Recognition of a Nocardiopsis DUF3307 protein by a helical minibinder

A surface made of helices offers a partner few free backbone groups, so recognition must rest largely on the fit of side chains. The site on the DUF3307 domain-containing protein from Nocardiopsis poses this problem: small alanines and a glycine lie among bulky leucines and a tryptophan, forming an uneven, mostly nonpolar surface with some polar groups to accommodate.

Target sequence: MTSHAFPAVFAAMTAAHHVGDYLLQNDHQAQHKMESWTANQAHVASYHLAQLAAIGLTSRALGLRLSPARLATGVAVSWVTHSVIDRRWPVRWWMTRTGSKGFYEAGGAPHVDQAMHHAALFASALIATSAPQDAR

Starting binder, 64 residues: SPETEILRAIILKAFSGFESQAADREASIAAGKISDEEAERKRRHSSMLTALKRFVAYLFSDVL

The two are predicted to dock like this:
């Protein structure tokens, strides 16, 4: 693994985030993912199809050799966090408990939602590209 | 190996999502709940997901 694996994987996951949320999501999933685990998991599955495509392509194009265990863990973290954030209660909880209630009432939830998703992608990419003790 | 099997399971789980989307599309069409233009857009979307699945299967063939 090279010292550049993290930024490459993070960039790939960031780009794929928009593909998964805006290009692959159907109207049923968009309307019901906050209230139906079936719709939520269908969206999250197709979202991660885009994530895996981007990571796989980037790894081949740039000669990255990602650890299967660390990639699996990073994607699992992404899967769980995306599922939970899309239930919307963490965004509402954060905004109403940290003094952002006025911003929430002004329509700020989508911005906080994106911030939470990107923070989760950052953590997932760190995990996916973390090195074993004897690798770089 | 156990690590490869976990990754394989995640990939296969991601593959299952577009089958659910296809079933939702067919149910909506059968119920007459969507326009012809919307149905065509959903068909193109489903084709894109199928192509994406095949691309991911290619990229991760050593795991699958």
């Amino acid at each position: 693994m090279t010292s550049h694996a993290f930024p490459a994987v993070f960039a790939a996951m960031t780009a794929a985030h928009h593909v998964g949320d805006y290009l692959l999501q159907n109207d049923h999933q968009a309307q019901h993912k906050m209230e139906s685990w079936t719709a939520n998991q269908a969206h999250v599955a197709s979202y991660h199809l885009a994530q895996l495509a981007a990571i796989g392509l980037t790894s081949r194009a740039l000669g990255l050799r990602l650890s299967p265990a660390r990639l699996a863990t990073g994607v699992a973290v992404s899967w769980v966090t995306h599922s939970v954030i899309d239930r919307r209660w963490p965004v509402r909880w954060w905004m109403t408990r940290t003094g952002s209630k006025g911003f929430y009432e002004a329509g700020g939830a989508p911005h906080v939602d994106q911030a939470m998703h990107h923070a989760a992608l950052f953590a997932s990419a760190l995990i996916a590209t973390s090195a074993p003790q004897d690798a770089r | 190996s156990p690590e490869t099997e976990i990754l394989r399971a995640i990939i296969l789980k991601a593959f299952s999502g577009f089958e659910s989307q296809a079933a939702d599309r067919e149910a909506s069409i059968a119920a007459g709940k969507i326009s012809d233009e919307e149905a065509e857009r959903k068909r193109r979307h489903s084709s894109m997901l199928t192509a994406l699945k095949r691309f991911v299967a290619y990229l991760f063939s050593d795991v699958l």

All structures and outcomes described here are model predictions, with no experimental measurement behind them. Each mutant is compared with the reference, the best design up to that point, which is at first the starting binder.

1. L7G leaves the design a far weaker predicted binder. Leu7, on the binder's first helix, rests against target Pro68, Leu71 and Ala72; with glycine there, the complex cannot be modelled reliably. Glycine removes the nonpolar side chain and also tends to loosen helices, and either effect could be responsible. Leu7 stays.

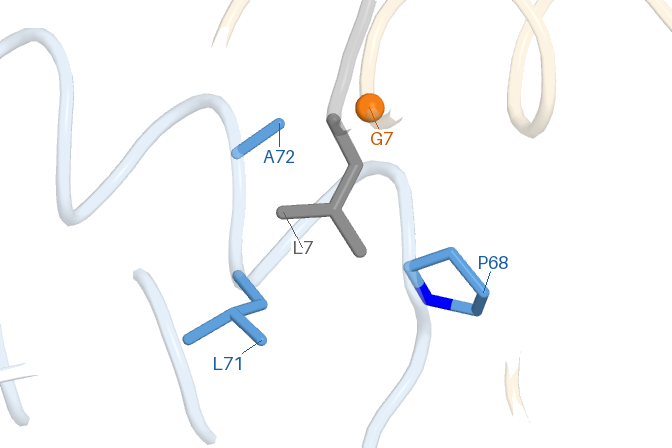
The L7G swap beside target Pro68, Leu71 and Ala72, with the old side chain in gray, the new residue in orange and the target's residues in blue. These views use one predicted model apiece and draw its polar contacts as dashes; the text counts only contacts that most of the models share.

2. Q21M is expected to leave binding about as it is. Binder Gln21 hydrogen-bonds to target Gln29 and Ser46, whereas methionine gives up those bonds and touches target Ala42. The new contact may offset the loss, or the bonds may be worth little in competition with water. The reference is unchanged.

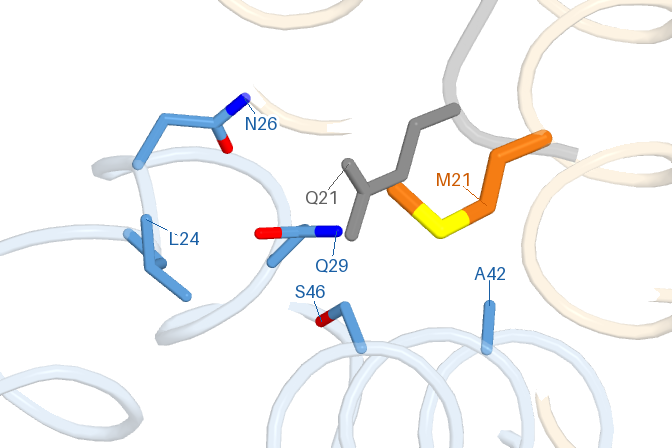
Q21M with target Gln29, Ala42 and Ser46.

3. With V56L, predicted binding goes down sharply. Val56, on the binder's second helix, sits among target Leu49, Leu52 and Ala53, and the leucine mutant has no dependable bound arrangement. Both residues are nonpolar, so the likely fault is shape, with leucine reaching too far for the space. Valine is retained.

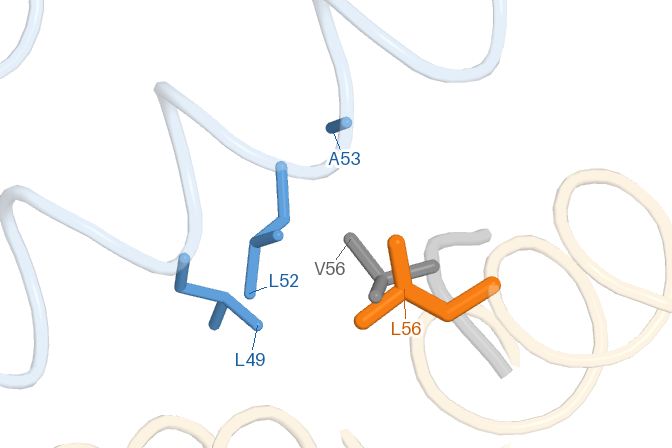
V56L with target Leu49, Leu52 and Ala53.

4. Set against the reference, L59A is practically indistinguishable in computed binding. Binder Leu59 spans target Ala53, Gly56, Leu57 and Arg60. Alanine keeps only the Gly56 contact and the hydrogen bond from its own backbone to Arg60. Among several shifts elsewhere, binder Tyr58 meets target Leu57, perhaps compensating. The swap is not adopted.

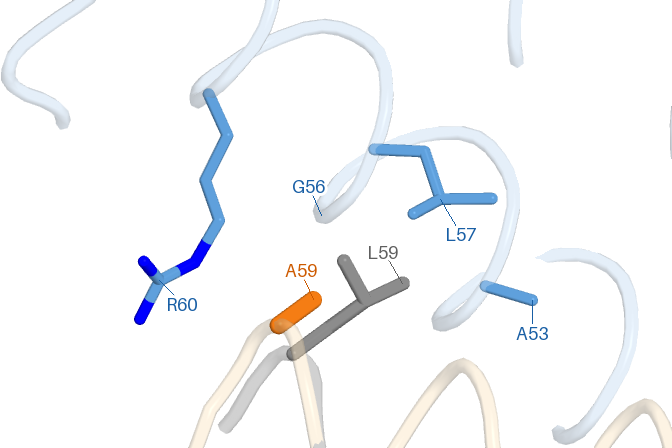
L59A with target Ala53, Gly56, Leu57 and Arg60.

5. Relative to the reference, I6P is predicted to favor complex formation. Binder Ile6 lies against target Ala72, which proline hardly reaches. However, binder Glu3 shifts from target Ala69 to Pro68, binder Thr4 joins it there, and binder Ile10 gains target Ala76. Proline is often tolerated in a helix's first turn, and here it may reseat that end against the target. This mutant becomes the reference.

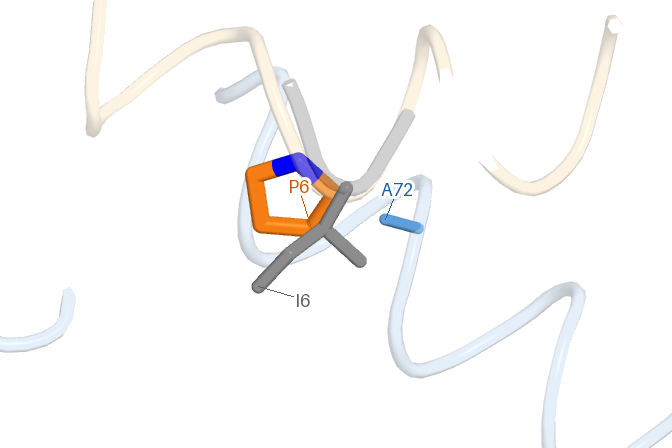
I6P with target Ala72.

6. The F55I mutant is modelled as about equally able to bind. In the reference, binder Phe55 on the second helix contacts target Ala53, which the shorter isoleucine only grazes. The ring therefore seems to add little, though it remains in the design.

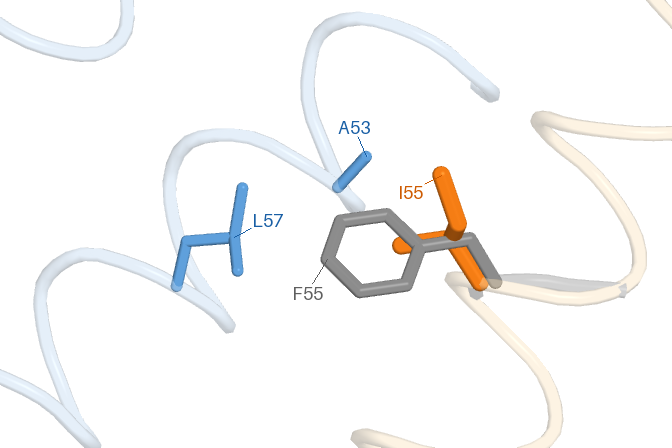
F55I with target Ala53 and Leu57.

7. K13I leaves the design a similarly good predicted binder. Lys13, on the binder's first helix, leans on target Trp79, and isoleucine does likewise. The methylene groups of lysine probably already supply what the indole ring can use from this position. The swap is set aside.

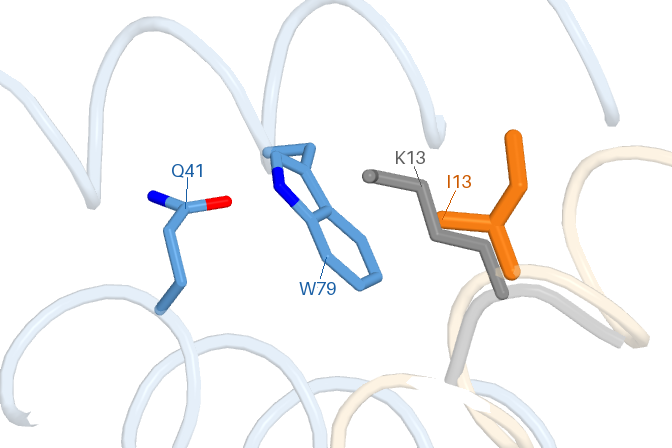
K13I with target Gln41 and Trp79.

8. V56W is expected to weaken binding severely. Where binder Val56 fits against target Leu49, Leu52 and Ala53, tryptophan yields no trustworthy model of the complex. Together with V56L, this suggests a tight space that excludes larger side chains, whether aliphatic or aromatic. Val56 stays.

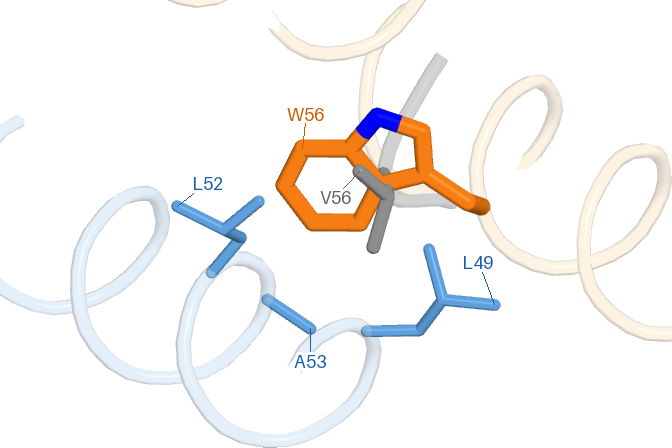
V56W with target Leu49, Leu52 and Ala53.

9. With H45M, predicted binding stays roughly put. In the current reference, His45 on the binder's second helix touches Asn26 in a target loop. Methionine contacts target Leu24 instead, while binder Glu3 loses target Pro68. The exchange appears to bring no net benefit, and histidine is kept.

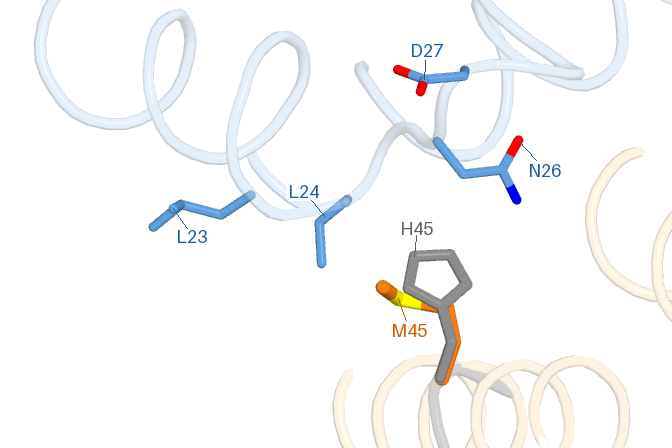
H45M with target Leu23, Leu24, Asn26 and Asp27.

10. Compared with the reference, K13L shows much the same computed binding. Leucine at binder position 13 meets target Trp79, as lysine and isoleucine do. Neither charge nor branching seems to matter much here, and the reference stands.

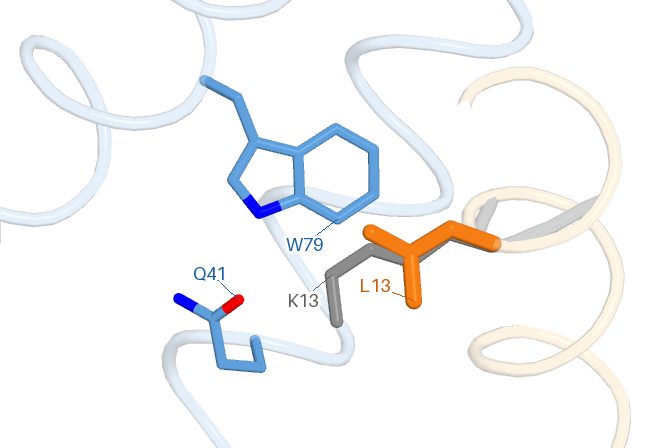
K13L with target Gln41 and Trp79.

11. Relative to the reference, G17I favors the complex in the predictions. Gly17, on the binder's first helix, scarcely meets target Ala45. Isoleucine reaches target Gln41, Ala45 and Trp79, and elsewhere binder Leu59 gains packing against target Arg60. The new side chain probably fills a gap over the small alanine, and replacing glycine may also steady the helix. G17I is carried forward with I6P.

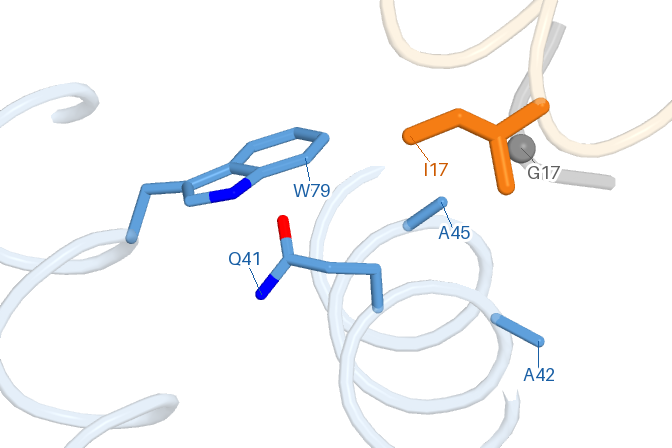
G17I with target Gln41, Ala42, Ala45 and Trp79.

12. The F18I mutant is predicted to be better able to bind. Despite its size, binder Phe18 makes no persistent contact with the target, whereas isoleucine settles against target Ala45 and Ser46. A compact, branched group apparently suits the space beside binder Ile17 better than a rigid ring does. The reference is now I6P/G17I/F18I.

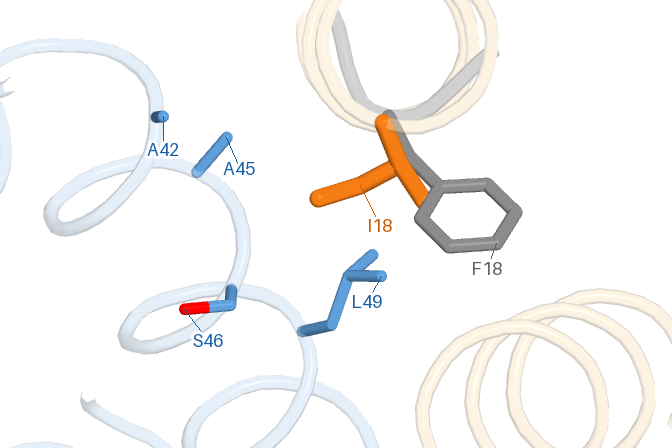
F18I with target Ala42, Ala45, Ser46 and Leu49.

13. L59V leaves predicted binding strength about equal. Like alanine at this binder position, valine keeps target Gly56 and its backbone hydrogen bond to target Arg60 but surrenders leucine's wider contacts. Binder Phe55 picks up target Leu57, while binder Tyr58 loses its bond to target Arg60. A neighbor again may cover for the smaller residue. Leu59 remains.

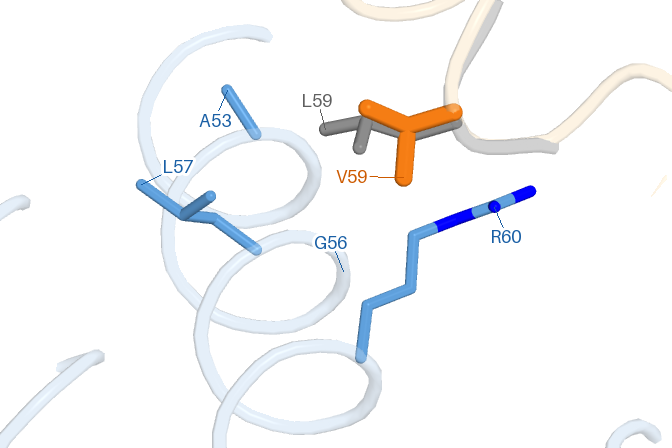
L59V with target Ala53, Gly56, Leu57 and Arg60.

14. R25L is expected to improve binding. Neither arginine nor leucine at this position on the binder's first helix has a lasting contact with the target, so the contacts do not explain the gain. An effect on the binder's own fold or charge is possible. R25L joins the reference.

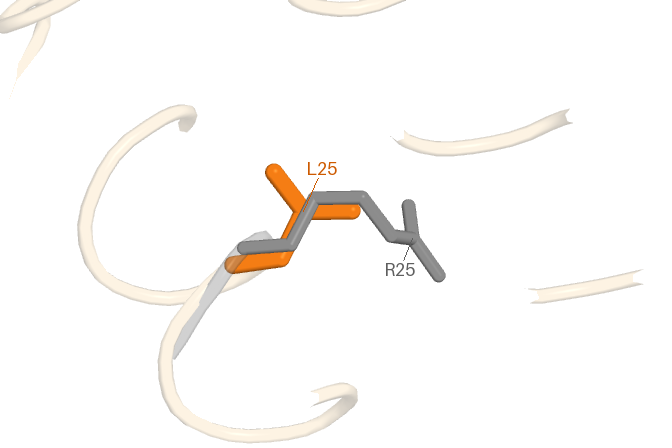
R25L, with no target residue near enough to be drawn.

15. With F60W, computed binding holds about level. Binder Phe60, late in the second helix, touches target Leu52 and Gly56. Tryptophan keeps Gly56, reaches target Ile55 and Leu71, and hydrogen-bonds to the backbone of target Leu52; binder Ile10 also gains target Trp79. Losses may cancel these gains, since binder Val56 parts from target Leu52 and binder Tyr58 loses its bond to target Arg60. Phe60 is kept.

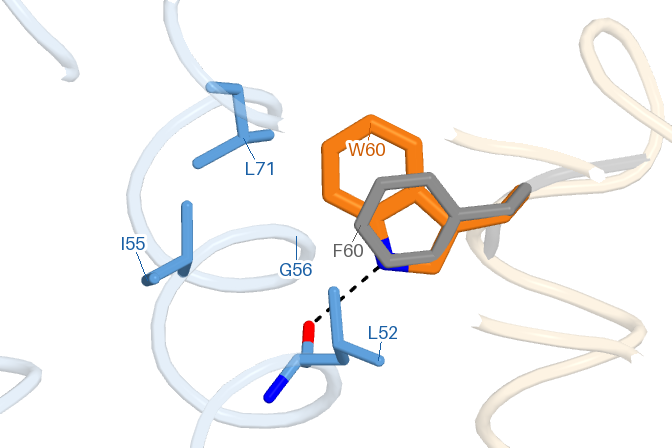
F60W with target Leu52, Ile55, Gly56 and Leu71.

16. Set against the reference, H45R is comparable in modelled binding. Binder His45 here hydrogen-bonds to the backbone of target Leu24 and touches target Asn26. Arginine does the same and adds a bond to target Gln29, while binder Ala14 loses target Leu49. The added bond may only repay the cost of ordering and desolvating a long, charged side chain. Histidine stays.

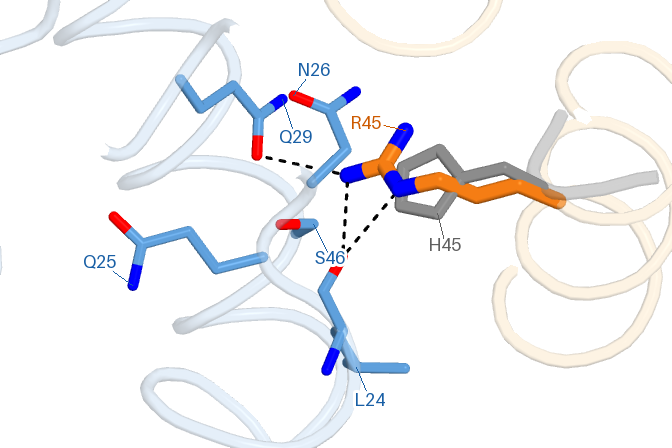
H45R with target Leu24, Asn26 and Gln29.

17. Relative to the reference, I10L is predicted to leave complex formation essentially unaffected. Binder Ile10 lies on target Ala72 and Ala76, and leucine shifts to target Val75 and Ala76. One nonpolar patch seems to serve as well as the other, and the swap is not retained.

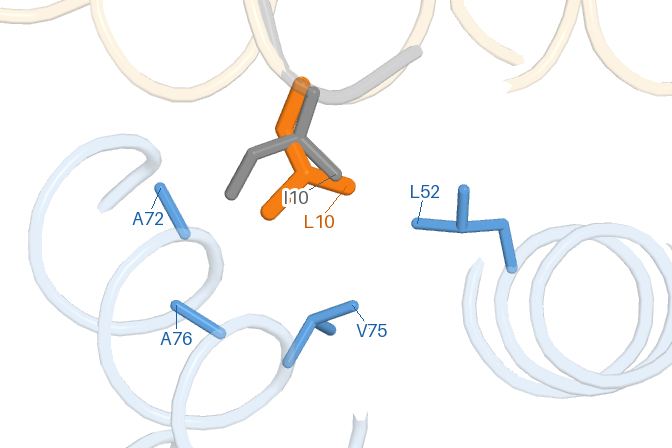
I10L with target Ala72, Val75 and Ala76.

The best design overall is I6P/G17I/F18I/R25L, which is predicted to bind far better than the starting binder and has a confidently modelled interface.

Final sequence: SPETEPLRAIILKAFSIIESQAADLEASIAAGKISDEEAERKRRHSSMLTALKRFVAYLFSDVL

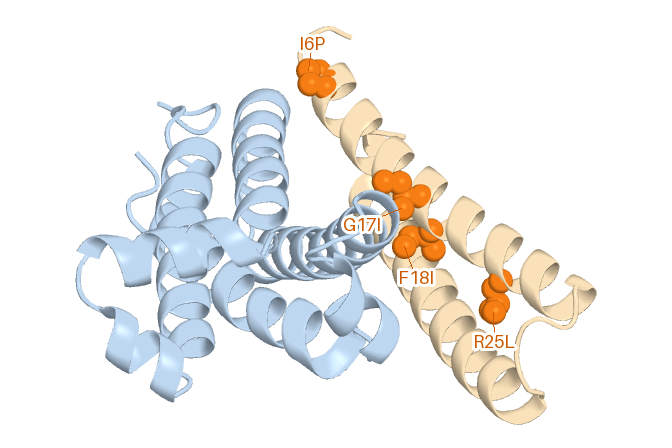
The whole final complex, with the target in pale blue, the binder in pale orange and the side chains that differ from the start as orange spheres.

For this target, the predictions favor two helices presenting closely fitted nonpolar side chains. The most sensitive binder positions tested are Leu7, against target Pro68, Leu71 and Ala72, and Val56, against target Leu49, Leu52 and Ala53. Isoleucines at binder positions 17 and 18 are favored for covering the region around target Ala45. Proline at 6 and leucine at 25 also help, apparently indirectly. Binder Ile11, Ala14, Phe15 and Leu52 add to the modelled nonpolar face, although no mutant tests them.

Binder positions 10, 13, 21, 45, 55, 59 and 60 tolerate the swaps tried, and extra hydrogen bonds from 45 or 60 bring no clear predicted gain. The predictions argue against glycine at 7 or 17, phenylalanine at 18, and enlarging the valine at 56.